# Fitting an antibody to the helices of a DUF2524 protein

The surface this antibody Fv covers is a mostly helical face of a DUF2524 family protein from Bacillaceae, where nonpolar side chains lie among charged ones.

Target sequence: MPLNHFEHVTEQLAQAKQAVERMQENQTGFAEAQQHVKIAEEALNELIHDPDLNSKTDQKEIQRASDLLRLIVETYQASN

Starting design: VH: EVQLVQSGAEVKKPGSSVKVSCKASGGTLSPYIVSWVRQAPGQGLEWMGGISLLEDKANYAQKFQGRVTITADESTSTAYMELSSLRSEDTAVYYCARQNFLSPAIDSWGQGTLVTVSS VL: NFMLTQPHSVSESPGKTVTISCTRSSGSIGDDDVYWYQQRPGSAPTTVIYRDNERPSGVPDRFSGSIDSSSNSASLTISGLKTEDEADYYCQSYDDSLDTWVFGGGTKLTVL

Every structure and every effect on binding here is a computer prediction, not a measurement. Residues are numbered sequentially along each chain. Binder residues are marked heavy or light, and all others are the target's. Each design is made from the best design so far and compared with it, and its mutations carry forward only where stated.

## 1. Heavy I33W/E55Q

Is heavy I33W/E55Q harmful or helpful? Heavy Ile33 in CDR-H1 grazes target Arg64, while heavy Glu55 in CDR-H2 lies against that arginine and forms a salt bridge with it.

Very harmful, the prediction says, and no reliable pose emerges. Glutamine removes the charge and tryptophan adds bulk, so either could be responsible.

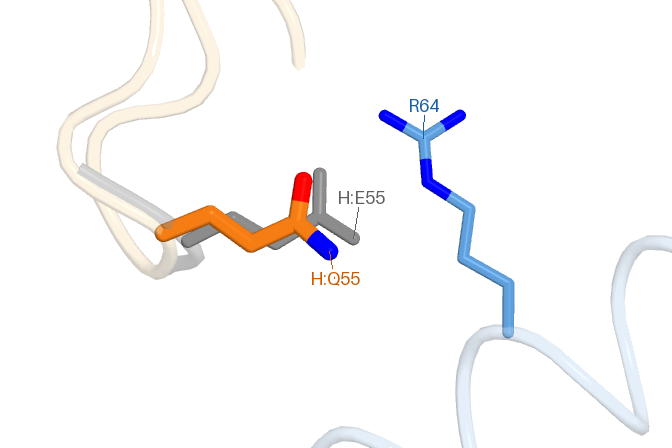
Heavy E55Q is overlaid on the earlier pose beside Arg64, with the old side chain gray, the new one orange and the target blue. In every panel, a dashed line is a polar contact in that particular model; the description keeps to bonds found in a majority of the models.

## 2. Heavy F101Y and light Y50L

Does heavy F101Y with light Y50L hurt binding? Heavy Phe101 in CDR-H3 rests against target Thr10, Arg64, Ala65 and Leu68. Light Tyr50, in the framework, has no consistent contact.

No, predicted binding is essentially unchanged. Heavy Tyr101 keeps Thr10 and Leu68, and light Leu50 finds no steady partner. The pose shifts, trading salt bridges to Lys17 and Arg64 for hydrogen bonds from the binder's backbone, which may roughly compensate.

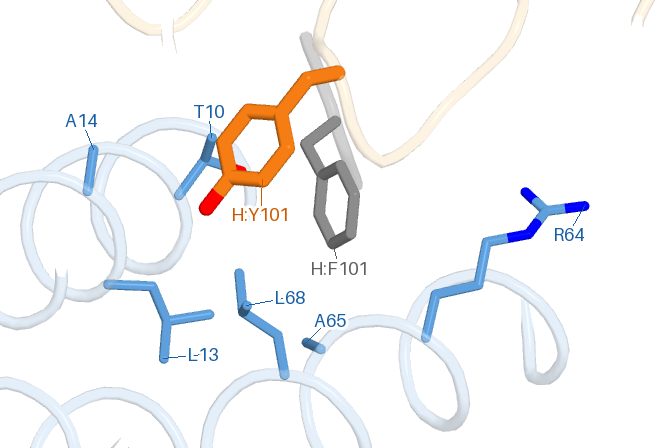
Heavy F101Y is shown with target Thr10, Arg64, Ala65 and Leu68.

## 3. Heavy L54V/E55M

Does heavy L54V/E55M make the antibody bind better? In CDR-H2, heavy Leu54 touches target Ala14 and Leu68, and heavy Glu55 pairs with Arg64.

No, it is predicted to bind far worse, with no dependable placement. Valine has less reach and methionine cannot form a salt bridge, though their effects are not separated here.

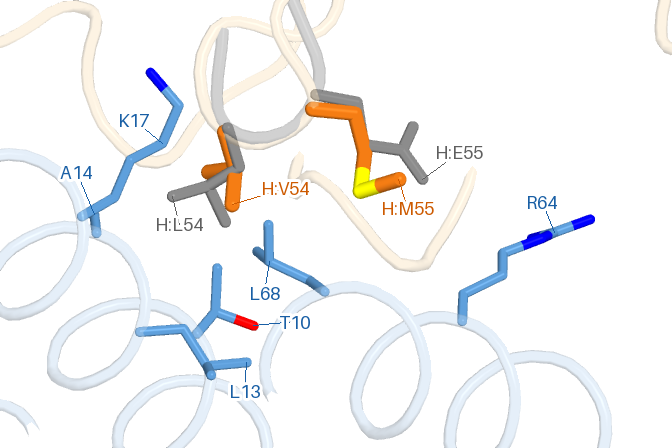
Heavy L54V/E55M is shown with target Ala14, Arg64 and Leu68.

## 4. Heavy F101D

Would heavy F101D help or hurt the interaction? The original ring contacts target Thr10, Arg64, Ala65 and Leu68.

Hurt, by the computation, and the pose becomes uncertain. Aspartate probably cannot replace the ring's packing on this largely nonpolar patch, even with an arginine nearby.

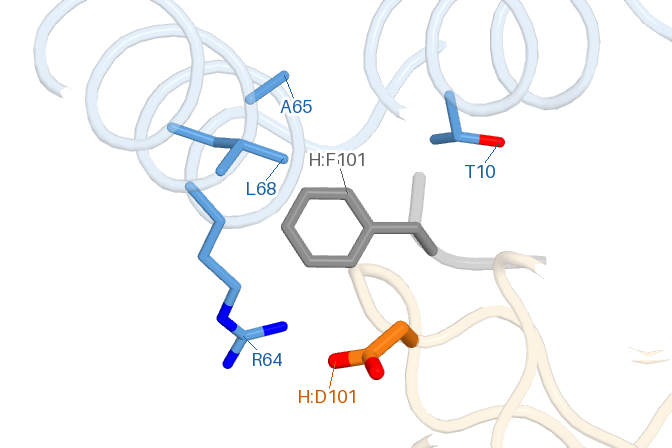
Heavy F101D appears with target Thr10, Arg64, Ala65 and Leu68.

## 5. Heavy E55L

Does heavy E55L make a better or a worse binder? The glutamate both leans on target Arg64 and pairs with its charge.

A far worse binder in the prediction, without a settled pose. Leucine could still offer packing, which suggests that the charge is what matters.

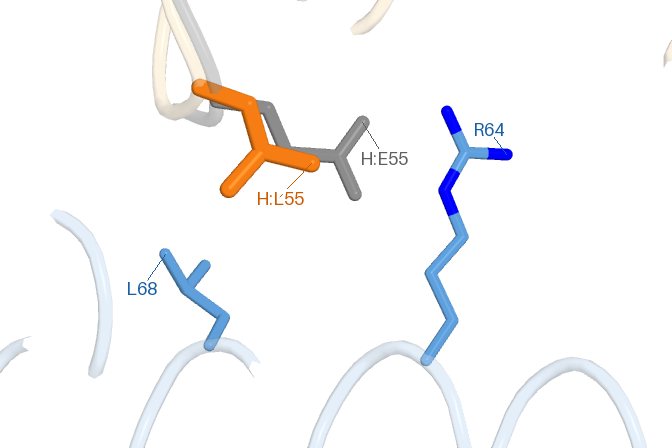
Heavy E55L is overlaid on the earlier pose near target Arg64 and Leu68.

## 6. Light D32R

Is light D32R a gain-of-affinity mutation? Light Asp32 in CDR-L1 forms a salt bridge with target Lys60.

No, predicted affinity falls sharply, and the antibody cannot be placed reliably. Reversing the charge likely turns attraction to Lys60 into repulsion.

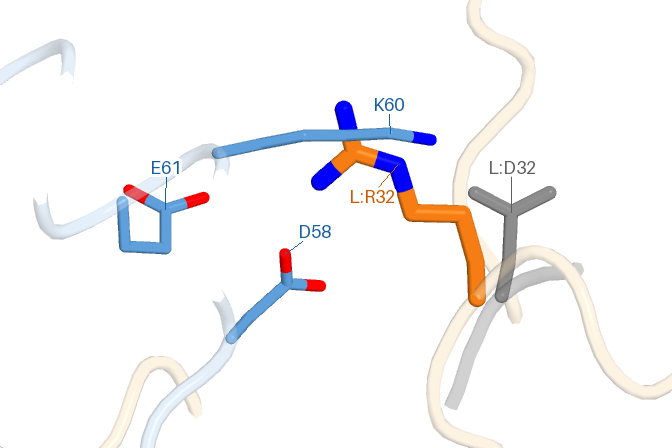
Light D32R is overlaid on the earlier pose near target Asp58, Lys60 and Glu61.

## 7. Heavy S52Y

Is heavy S52Y harmful or helpful? Heavy Ser52 in CDR-H2 only brushes target Arg64.

Strongly harmful, as modelled. There is no trustworthy pose to inspect, but a large ring may crowd the space where Arg64 meets heavy Glu55.

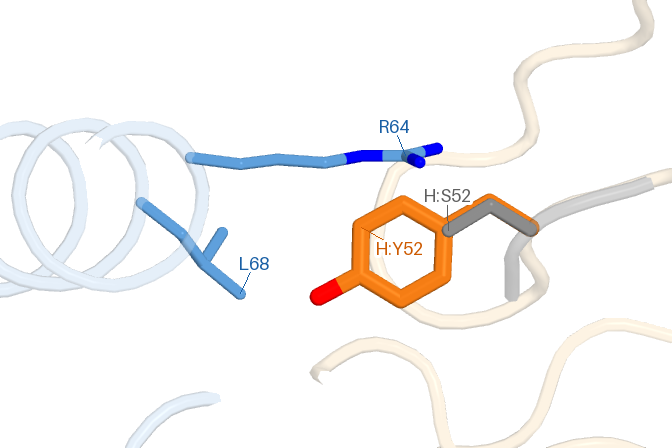
Heavy S52Y is overlaid on the earlier pose near target Arg64 and Leu68.

## 8. Heavy D56F/L102I

Does heavy D56F/L102I hurt binding? Heavy Asp56 in CDR-H2 bridges to target Lys17, close to the like-charged Glu21. Heavy Leu102 in CDR-H3 sits against Val9 and Glu61.

Yes, it hurts predicted binding and leaves the pose unresolved. The lost salt bridge, isoleucine's different branching or both could be the cause.

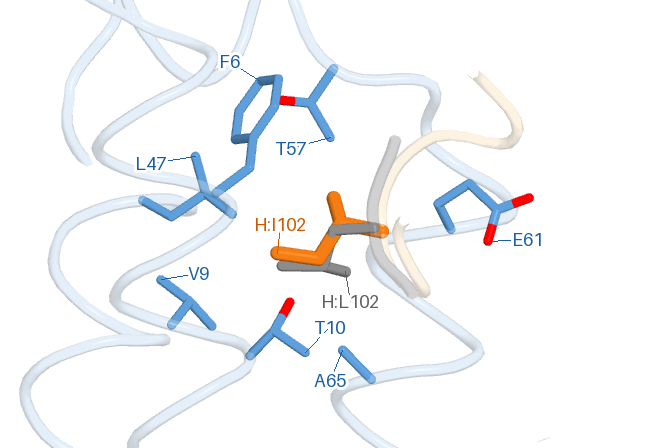
Heavy L102I is overlaid on the earlier pose near target Phe6, Val9 and Glu61.

## 9. Heavy S30D

Does heavy S30D make the antibody bind better? Heavy Ser30 in CDR-H1 makes only glancing contact with target Gln18.

Yes, predicted binding goes up greatly, and this becomes the best design so far. Heavy Asp30 forms a salt bridge with Lys17 and a backbone hydrogen bond with Gln18. As the pose shifts, heavy Thr28 also bonds to Gln18, while heavy Leu54 leaves Ala14 and Leu68. The new polar contacts seem to outweigh both that loss and the nearby negative charge of Glu21.

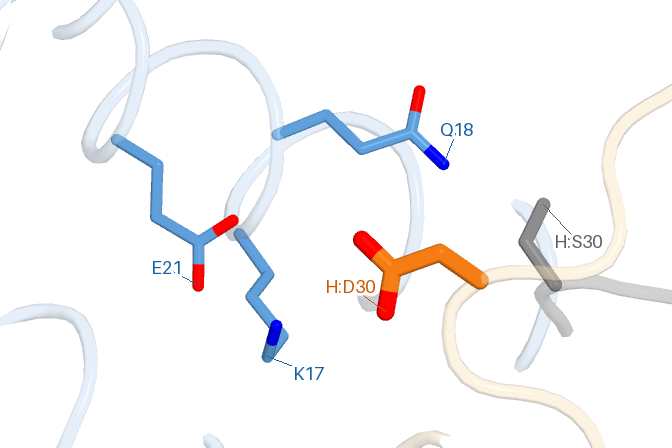
Heavy S30D is shown with target Lys17, Gln18 and Glu21.

## 10. Heavy P31Q/N100Q

Would heavy P31Q/N100Q help or hurt? Heavy Pro31 in CDR-H1 now rests on target Ala14 and Lys17, and heavy Asn100 in CDR-H3 touches and hydrogen-bonds to Thr10.

Hurt, according to the prediction. Heavy Gln31 keeps Ala14, but heavy Gln100 merely skims Glu7. The longer side chains may drive the accompanying shift, which costs heavy Asp30 its links to Lys17 and Gln18.

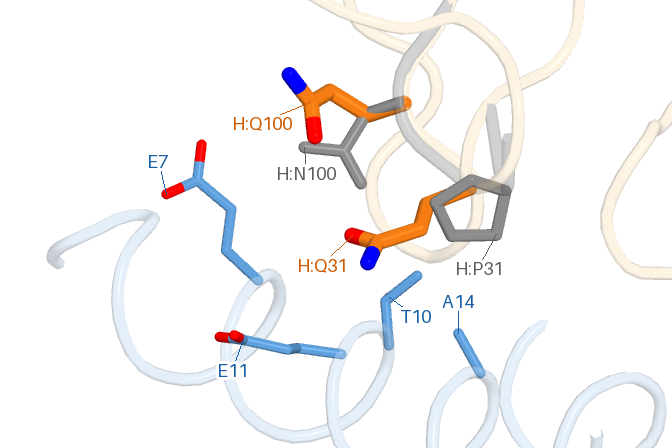
Heavy P31Q/N100Q appears in the new pose with target Glu7, Thr10 and Ala14.

## 11. Heavy P31S/A105I

Does heavy P31S/A105I make a better or a worse binder? Heavy Pro31 contacts target Ala14 and Lys17, while heavy Ala105 in CDR-H3 scarcely reaches Glu7.

A better binder, as computed, so both mutations carry forward. Heavy Ser31 meets Thr10 and heavy Ile105 meets Leu3. In the shifted pose, heavy Leu54 gains Thr10 and Leu13, while heavy Asp30 loses its salt bridge but still hydrogen-bonds to Gln18. Added nonpolar packing may explain the gain, though neither mutation can be credited alone.

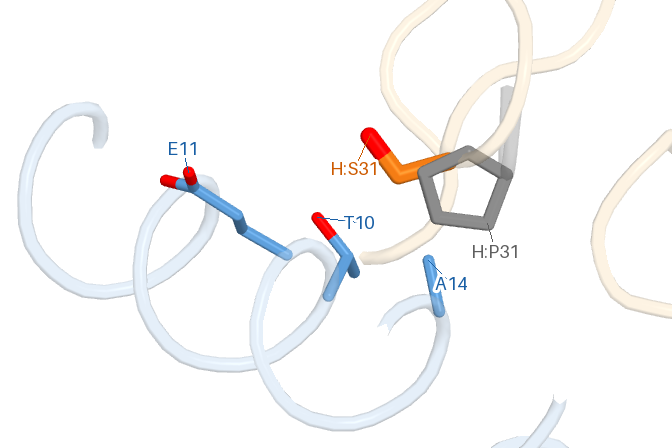
Heavy P31S appears in the new pose with target Thr10, Glu11 and Ala14.

## 12. Heavy S103M and light D32T

Does heavy S103M with light D32T bring a gain in affinity? Heavy Ser103 in CDR-H3 lies against target Phe6, and light Asp32 pairs with Lys60.

No, expected affinity drops steeply, and no clear pose remains. Methionine may crowd Phe6, and threonine gives up the charge that attracts Lys60.

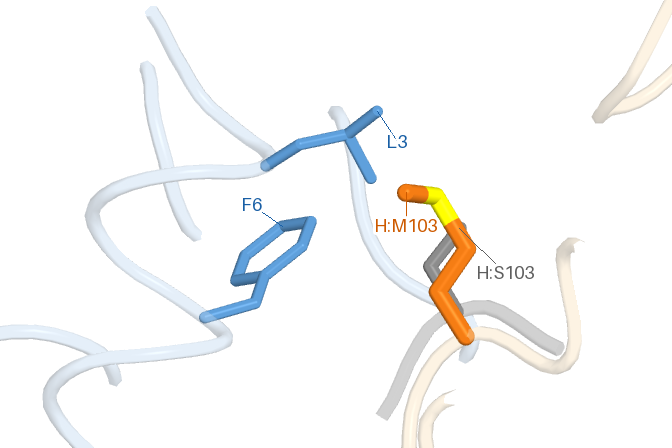
Heavy S103M is overlaid on the earlier pose near target Leu3 and Phe6.

## 13. Heavy L54E

Is heavy L54E harmful or helpful? The leucine now nestles among target Thr10, Leu13, Ala14 and Leu68.

Very harmful in the model, which finds no convincing pose. Burying a charge in this mostly nonpolar patch is probably costly.

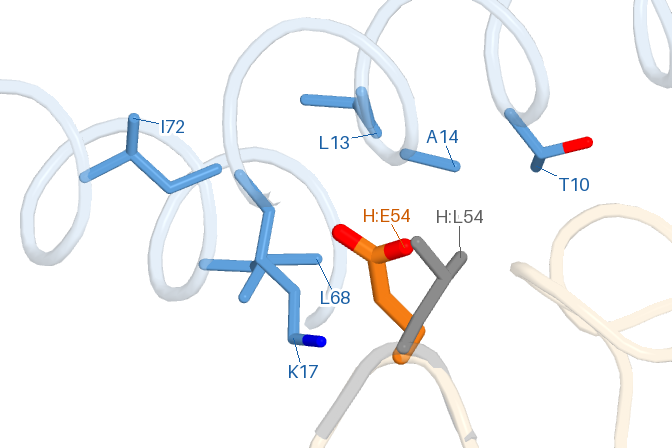
Heavy L54E is overlaid on the earlier pose near target Thr10, Leu13, Ala14 and Leu68.

## 14. Heavy L53F/L54F

Does heavy L53F/L54F hurt binding? Heavy Leu53 in CDR-H2 grazes target Lys17, and heavy Leu54 contacts Thr10, Leu13, Ala14 and Leu68.

Yes, predicted binding suffers badly. Heavy Phe53 has no lasting contact, and heavy Phe54 lies on Lys17 and Leu68. The rings may be too bulky, since the pose shifts and heavy Glu55 and heavy Asp56 lose their salt bridges.

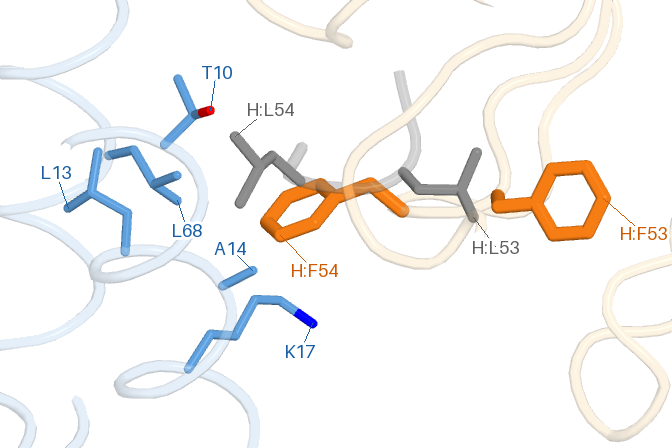
Heavy L53F/L54F is shown with target Leu13, Ala14, Lys17 and Leu68.

## 15. Heavy E55Y

Does heavy E55Y make the antibody bind better? The glutamate still forms its salt bridge with target Arg64.

No, modelled binding is far worse and the pose is uncertain. Tyrosine can stack against arginine, but here that apparently cannot replace a negative charge.

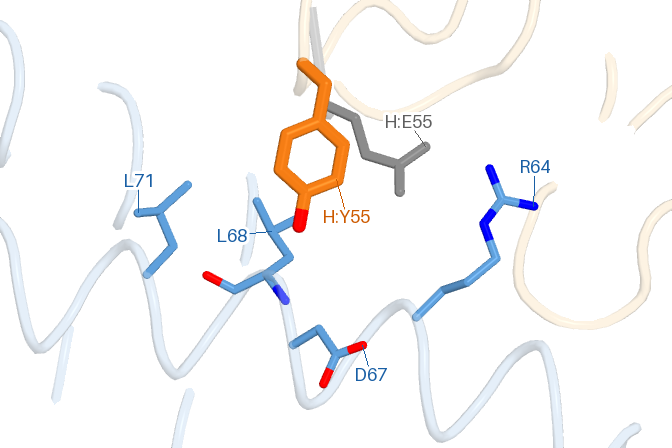
Heavy E55Y is overlaid on the earlier pose near target Arg64, Asp67, Leu68 and Leu71.

## 16. Heavy E55D

Would heavy E55D help or hurt? It keeps the charge that pairs with target Arg64 and shortens the side chain by one carbon.

Hurt, and severely, in the prediction. No reliable pose results, suggesting that the salt bridge needs glutamate's reach as well as its charge.

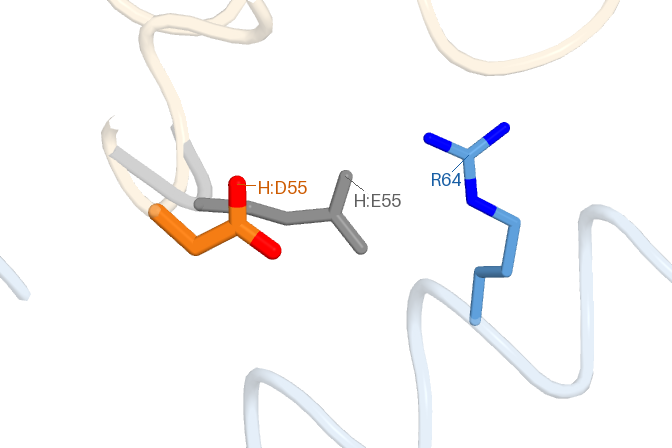
Heavy E55D is overlaid on the earlier pose beside target Arg64.

## 17. Heavy S31Y

Does heavy S31Y make a better or a worse binder? The serine sits against target Thr10.

A much worse binder, as predicted. Heavy Tyr31 lands on Ala14 and the pose shifts, so heavy Asp30 loses its bond to Gln18 and heavy Leu54 leaves Thr10 and Leu13. This position seems to suit a small side chain.

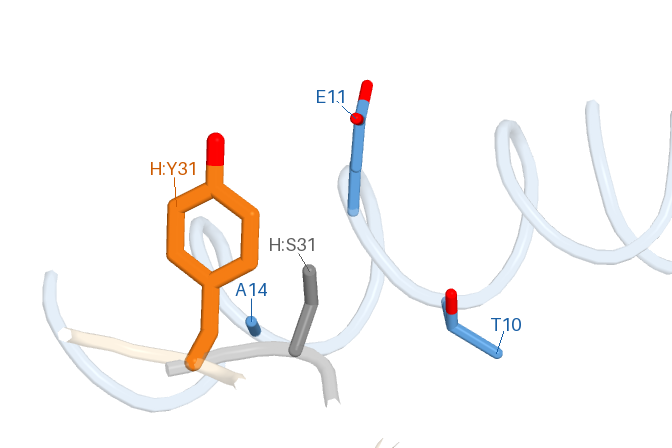
Heavy S31Y is shown with target Thr10, Glu11 and Ala14.

## 18. Heavy Y32H

Is heavy Y32H a gain-of-affinity mutation? Heavy Tyr32 in CDR-H1 lightly brushes target Glu7.

No, it reduces predicted affinity. Heavy His32 gains a hydrogen bond to Glu7, so the contacts do not explain the decline.

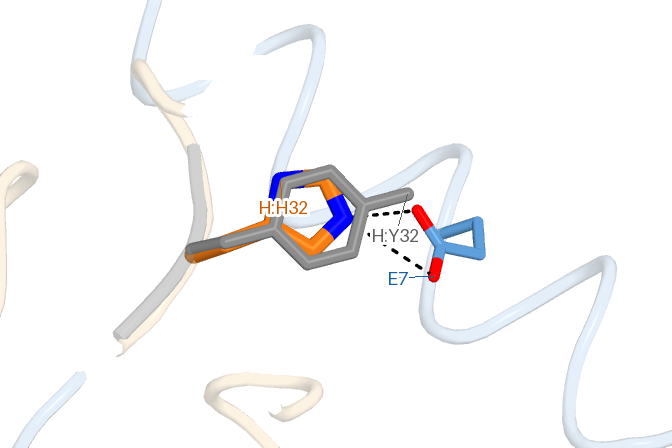
Heavy Y32H is shown with target Glu7.

## What does this target want from a binder?

The best design overall carries heavy S30D/P31S/A105I. It is predicted to bind far better than the start, with a confidently modelled interface.

Final design: VH: EVQLVQSGAEVKKPGSSVKVSCKASGGTLDSYIVSWVRQAPGQGLEWMGGISLLEDKANYAQKFQGRVTITADESTSTAYMELSSLRSEDTAVYYCARQNFLSPIIDSWGQGTLVTVSS VL: NFMLTQPHSVSESPGKTVTISCTRSSGSIGDDDVYWYQQRPGSAPTTVIYRDNERPSGVPDRFSGSIDSSSNSASLTISGLKTEDEADYYCQSYDDSLDTWVFGGGTKLTVL

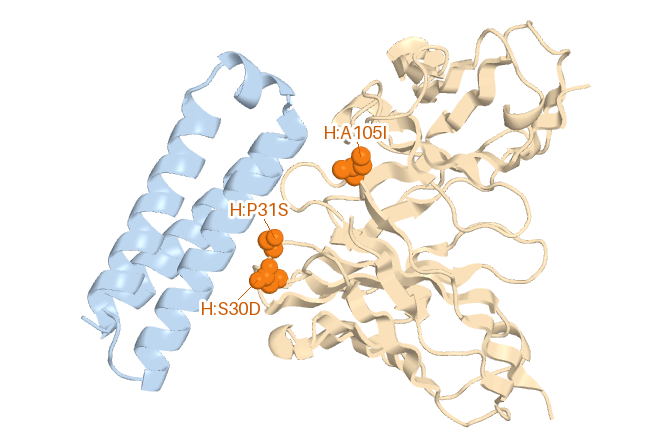
The whole complex shows the target in pale blue, the binder in pale orange and the mutated side chains as orange spheres.

The predictions favor a nonpolar core: heavy Leu54 against target Leu13, Ala14 and Leu68, an aromatic ring at heavy 101 over Thr10, and heavy Leu102 against Phe6 and Val9. They also favor small heavy Ser31 together with heavy Ile105, which reaches Leu3.

Around that core, they favor acidic side chains. Heavy Glu55 pairs with Arg64, light Asp32 with Lys60 and heavy Asp56 with Lys17. Heavy Asp30, the one gain traced to a single mutation, ends up hydrogen-bonded to Gln18.

The predictions argue against replacing heavy Glu55, even with aspartate, against reversing the charge of light Asp32, and against acids at heavy 54 or heavy 101. Large rings fare poorly at heavy 31 and heavy 52, so a small side chain need not mean there is room to spare.